Side-chain substitutions in a minibinder against a Rieske protein

The target was a bacterial Rieske 2Fe-2S domain-containing protein.

Target sequence: MPEEYIEVCPTEEIPDGERAVFGILNRWVAIFNVGGQYYAIEDMCTHDGNILTEDRDGNPIPLQDETVIQCPRHGACFDITTGKFLSGPAGTVDVPFFGVRVQDNMIEVTLKPLNK

Starting binder sequence: NKKKERAKELAKAIIKILEKAVEKVEPEEIIKVAEEIAELTKELREFGKVNVQSPKSAIKQLEIAKDDPELAKEFAERILEQYERALKRIEAQ

Every structure and every verdict on binding here came from computation, not experiment.

The first design made the substitution S57R in the binder's third helix, and the predicted verdict was destabilizing for binding. Ser57 had rested against the target's Glu7 and hydrogen bonded to its backbone. With arginine, the binder could not be placed reliably. A serine that reaches a strand's backbone sits very close to it, so there was probably little room for a long side chain. The starting design remained the baseline, the best so far.

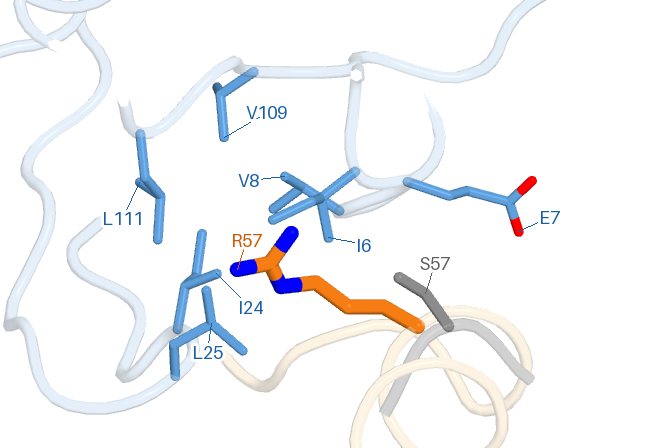
S57R laid onto the earlier pose, with the old side chain gray, the new one orange, and target residues including Ile6, Glu7 and Val8 blue. These views use one predicted model apiece and draw its polar contacts as dashes; the discussion ignores those that don't recur across predictions.

For predicted binding to the target, Q53M, in the loop before the third helix, was inconsequential. Gln53 had hydrogen bonded to the backbone of target Glu7, whereas methionine lay against the target's hydrophobic Val8, Phe22 and Ile24. Binder Lys49 also lost its hydrogen bond to the backbone of target Arg19. The new packing and the lost bonds may have cancelled out, and the substitution was not kept.

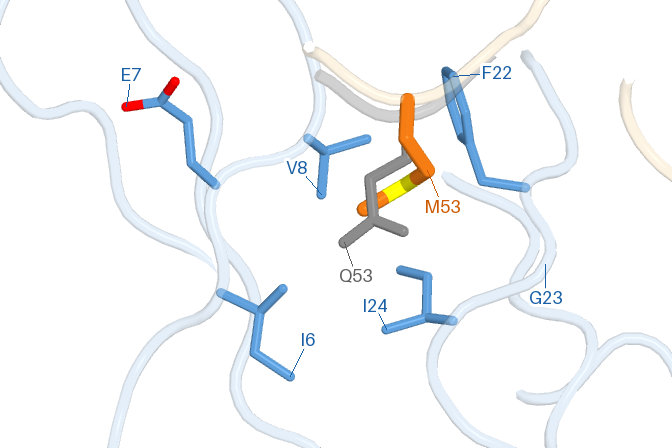
Q53M near target Glu7, Val8, Phe22 and Ile24.

The F75T design, altered in the fourth helix, was predicted to bind far better. Both phenylalanine and threonine touched Leu25 in a target loop, so the differences lay elsewhere. Binder Ile64 gained packing against target Ile6 and Leu25, and binder Gln53 against target Phe22, although binder Ser54 lost a backbone hydrogen bond with target Val8. The smaller side chain may have let the neighboring helix settle closer. This design became the baseline.

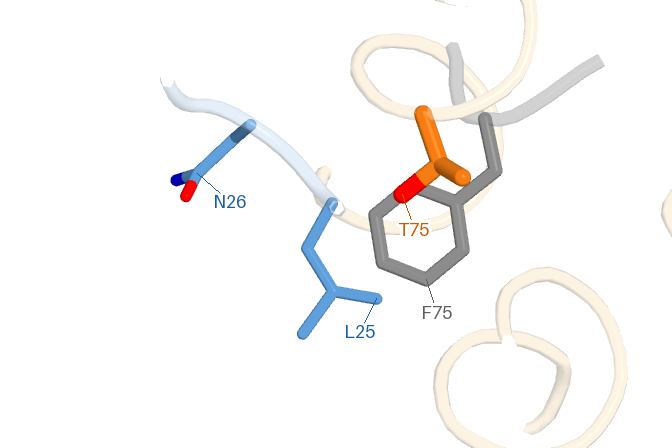
F75T beside target Leu25 and Asn26.

The next substitution, L71I in the fourth helix, was computed to destabilize binding. Leu71 had leaned on target Asn26, but isoleucine made no lasting contact, and binder Ile64 came away from target Ile6. Isoleucine branches nearer the backbone than leucine, so shape probably mattered more here than hydrophobicity. Leu71 stayed.

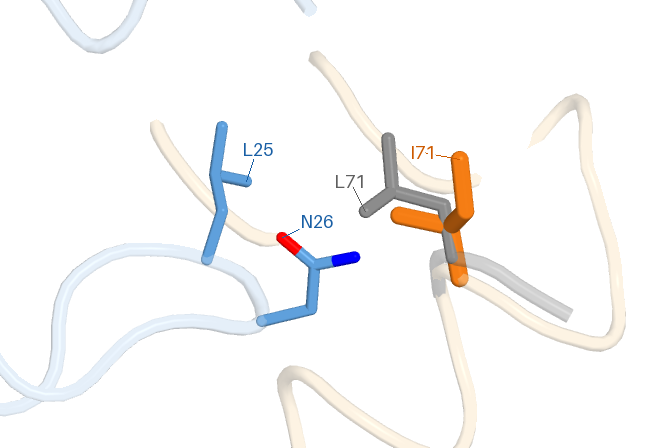
L71I with target Leu25 and Asn26.

For modelled binding, the loop substitution N51R was harmful. Asn51 had packed against target Ala20, while arginine only grazed target Val21 and Phe22. A long, charged side chain seemed a poor replacement for a compact one beside this nonpolar stretch of strand, and the baseline was unchanged.

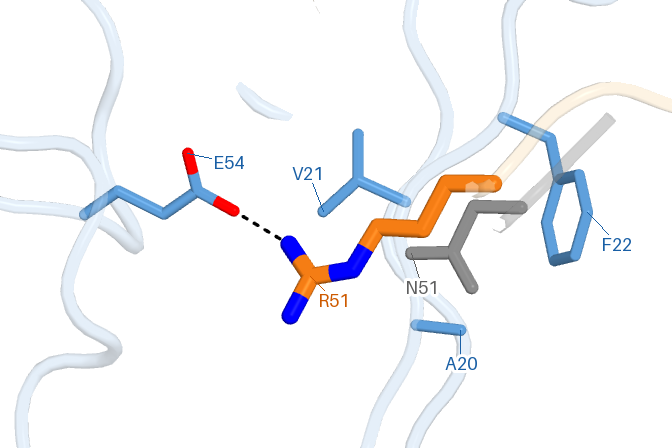
N51R near target Ala20, Val21 and Phe22.

A design combining K49H in the loop with T75Y in the fourth helix was expected to bind far worse. The salt bridge from Lys49 to target Glu18 became a hydrogen bond from histidine, while tyrosine, like threonine, touched target Leu25. Binder Gln53 lost its hold on target Glu7 and Phe22, and binder Gln61 left target Ile6, although binder Asn51 and Ser54 gained contacts. The lost charge, the return of a ring at position 75, or both could have been responsible. Neither substitution was kept.

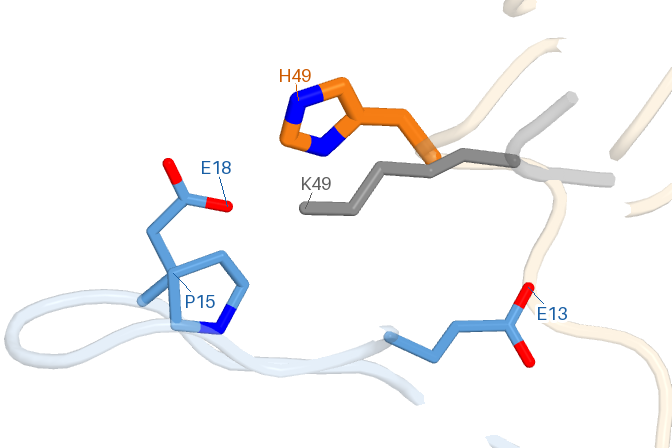
K49H with target Glu13, Pro15 and Glu18.

Q61H in the third helix came together with R78M in the fourth, and the computed verdict was strongly destabilizing. Histidine kept glutamine's packing against target Ile6, Ile24 and Leu25, but its hydrogen bond moved from the backbone of Leu25 to that of Glu7. Methionine spread along the target from Gly23 to Trp28, yet could not replace the hydrogen bond from Arg78 to the backbone of target Asn26. Binder Gln53 and Ile64 also lost contacts. The disturbed hydrogen bonding was a plausible cause, though neither substitution could be blamed alone, and both were dropped.

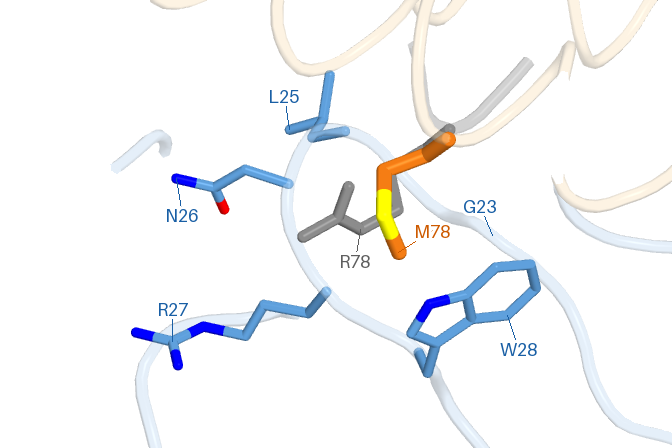
R78M near target Gly23, Asn26, Arg27 and Trp28.

Pairing N51V in the loop with Q82I in the fourth helix was very harmful to predicted binding. Asn51 had touched target Ala20, and Gln82 had hydrogen bonded to the backbone of target Gly23 while resting against Gly23 and Trp28. The new design had no dependable binding position. Both substitutions replaced an amide with a branched hydrocarbon that cannot hydrogen bond, but their effects could not be separated. The baseline stood.

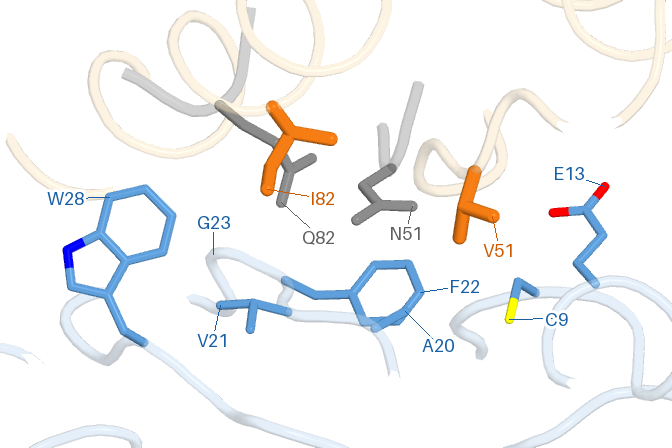
Q82I and N51V with target Ala20, Phe22, Gly23 and Trp28.

The K56Y design, changed in the third helix, was predicted to bind far worse. Lys56 had only brushed target Glu7, and tyrosine found no stable partner. Binder Lys49 lost its salt bridge to target Glu18, and binder Gln53 its bond to the Glu7 backbone. A positive charge may have helped near this acidic surface, but the faint local contact did not explain so large an effect. Lys56 was retained.

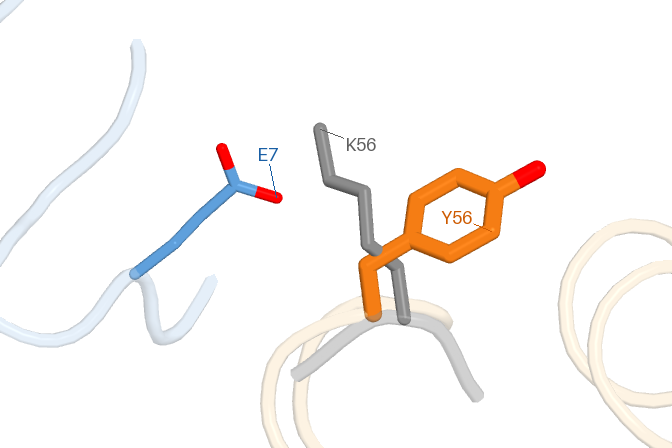
K56Y beside target Glu7.

The substitution L71R was modelled as strongly destabilizing for binding. Arginine gave up leucine's packing against target Asn26 without forming a steady contact of its own, and the binder shifted. Its Gln53, Ile64 and Glu74 lost contacts with target Glu7, Ile6 and Asn26, respectively. Together with L71I, this suggested that leucine's fit helped seat the binder, and Leu71 again stayed.

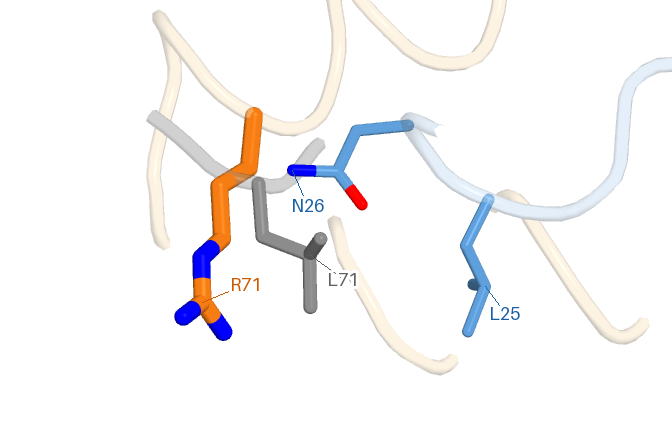
L71R near target Leu25 and Asn26.

For computed binding to the target, R78N was beneficial. Arg78 had hydrogen bonded to the backbone of target Asn26 and lain against Asn26 and Trp28. Asparagine bonded instead to the backbone of target Leu25 and to Trp28, while still packing against that ring. Elsewhere, binder Gln53 moved its hydrogen bond from target Glu7 to Gly23 and binder Ser54 gained one to Glu7, while binder Arg45 and Ile64 lost contacts. A short amide probably matched this surface with less flexibility to give up than arginine. R78N joined F75T in the baseline.

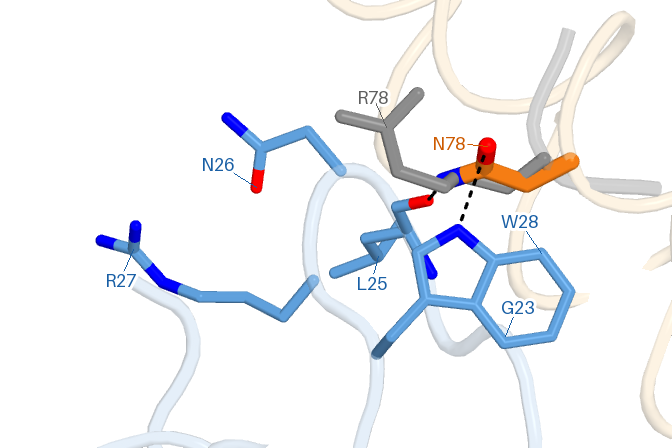
R78N with target Leu25, Asn26 and Trp28.

The N51K design was expected to bind worse. In the new baseline, Asn51 touched target Phe22 and used its backbone to hydrogen bond to target Glu13. Lysine kept only the Phe22 contact. Binder Arg45 and Arg89 gained salt bridges, but binder Ser54 and Ser57 lost contacts with target Glu7, as did binder Lys60 with target Tyr5. As with arginine, a long cation seemed to suit this loop position poorly, and it was not carried forward.

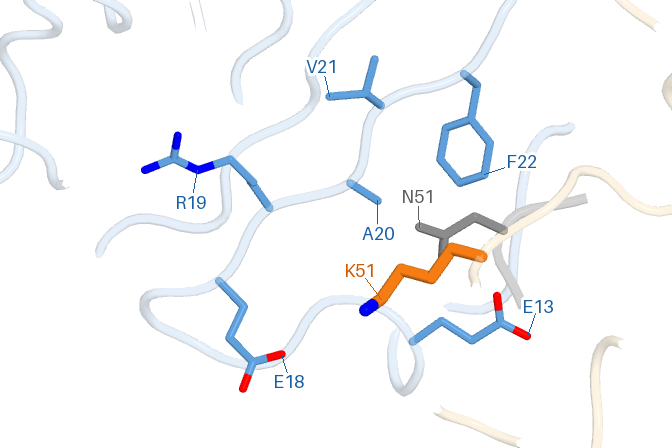
N51K near target Glu13, Ala20 and Phe22.

The next design joined Q53F in the loop with I79L in the fourth helix, and the predicted verdict was stabilizing. Gln53 had touched target Val8 and Phe22 and hydrogen bonded to the Gly23 backbone. Phenylalanine gave up that bond but extended the packing to target Ile24. Binder Arg45 and Lys49 gained contacts with target Glu13, while binder Lys60 lost its bond to target Tyr5. Neither residue at position 79 made steady contact with the target. A ring covering the hydrophobic patch was thus the likelier explanation, but an indirect effect of Leu79 could not be excluded, particularly as methionine had earlier reached the same patch without benefit. Both substitutions entered the baseline.

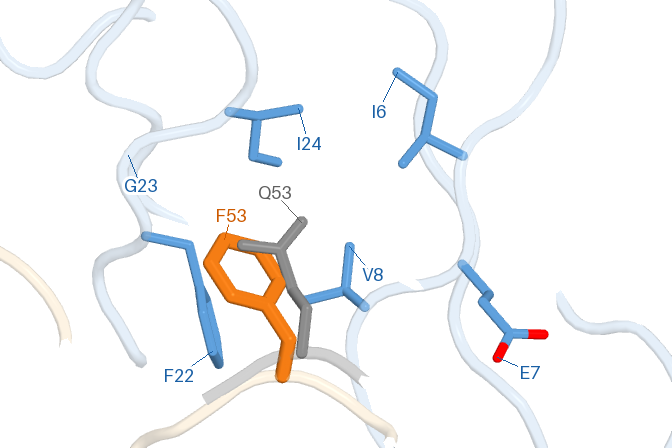
Q53F with target Val8, Phe22 and Ile24.

For modelled binding, S57Y together with N78A was very harmful. Ser57 had hydrogen bonded to the backbone of target Glu7, and Asn78 to target Trp28 and the Leu25 backbone. No trustworthy arrangement of the complex emerged afterward. Tyrosine may have crowded the strand, and alanine could not supply the amide's bonds, but the share of each was unknown. Neither was kept.

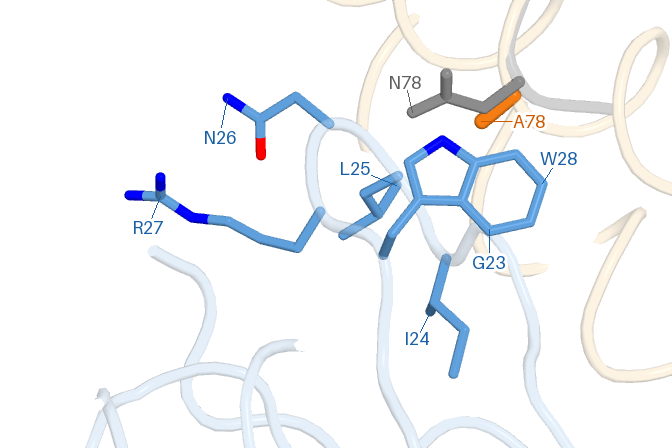
N78A laid onto the earlier pose, near target Gly23, Leu25 and Trp28.

The T75F design, which restored the starting residue, was predicted to bind worse. Either side chain again touched target Leu25. In the binder's loop, however, Lys49, Asn51 and Phe53 lost contacts with target Glu13, Val21 and Phe22, respectively, despite new hydrogen bonds to target Arg19 and Asn26. This supported the inference that bulk at position 75 altered how the whole binder sat. Thr75 remained.

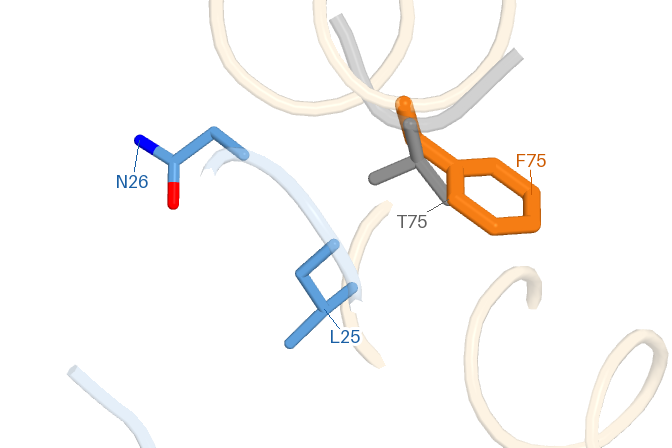
T75F beside target Leu25 and Asn26.

The substitution I64H, in the third helix, was computed to be strongly destabilizing. Ile64 had nestled among target Pro2, Ile6 and Leu25, and with histidine the binder's placement became uncertain. A flat, polar ring was probably a poor match for that nonpolar cluster, and the baseline kept isoleucine.

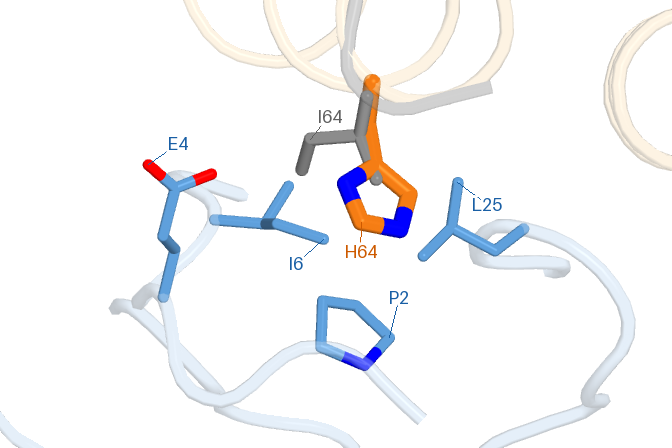
I64H laid onto the earlier pose, with target Pro2, Glu4, Ile6 and Leu25.

For predicted binding, Q82R in the fourth helix was very harmful. Gln82 had hydrogen bonded to the backbone of target Val21 and Gly23 and rested against Phe22. With arginine, no convincing complex formed in the model. Glutamine can both donate and accept hydrogen bonds, whereas the longer arginine side chain only donates, which may have prevented the same pairing with the strand. The substitution was dropped.

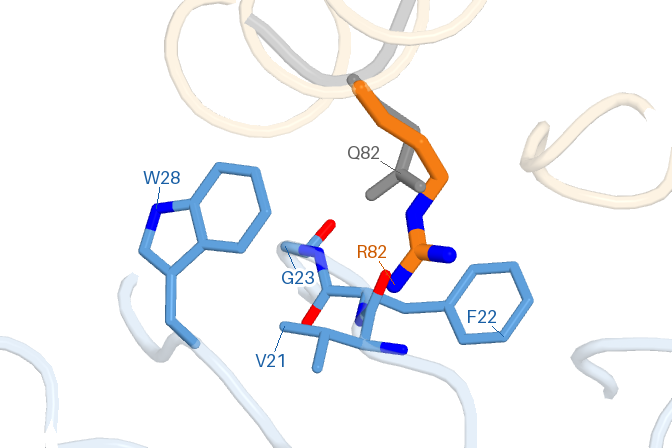
Q82R laid onto the earlier pose, near target Val21, Phe22, Gly23 and Trp28.

The best design overall carried Q53F, F75T, R78N and I79L. It was predicted to bind far better than the start, and its interface was modelled with confidence.

Final binder sequence: NKKKERAKELAKAIIKILEKAVEKVEPEEIIKVAEEIAELTKELREFGKVNVFSPKSAIKQLEIAKDDPELAKETAENLLEQYERALKRIEAQ

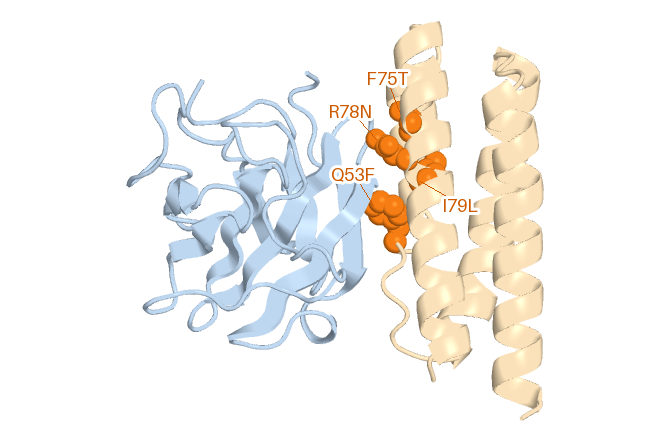
The whole final complex, with the target pale blue, the binder pale orange, and side chains that differ from the start as orange spheres.

Against this target, the predictions favored compact polar side chains where the binder met exposed backbone. Binder Ser54 and Ser57 lined the target strand at Glu7 and Val8, binder Asn51 and Gln82 met the strand from Val21 to Gly23, and binder Gln61 and Asn78 bonded to target Leu25, with Asn78 also engaging Trp28. Nonpolar packing came from binder Ile64 against target Pro2, Ile6 and Leu25, binder Leu71 against target Asn26, and binder Phe53, tested only alongside Leu79, against target Val8, Phe22 and Ile24. Position 75 did best with a small threonine. Binder Arg45, Lys49 and Lys60 supplied positive charges for target Glu13, Glu18 and Glu4.

The predictions disfavored long cations at binder positions 51, 57, 71 and 82, phenylalanine at 75, tyrosine at 56, histidine at 64, and even isoleucine at 71. On the whole, they preferred side chains that fitted closely and preserved their neighbors' contacts over those that simply added length or charge.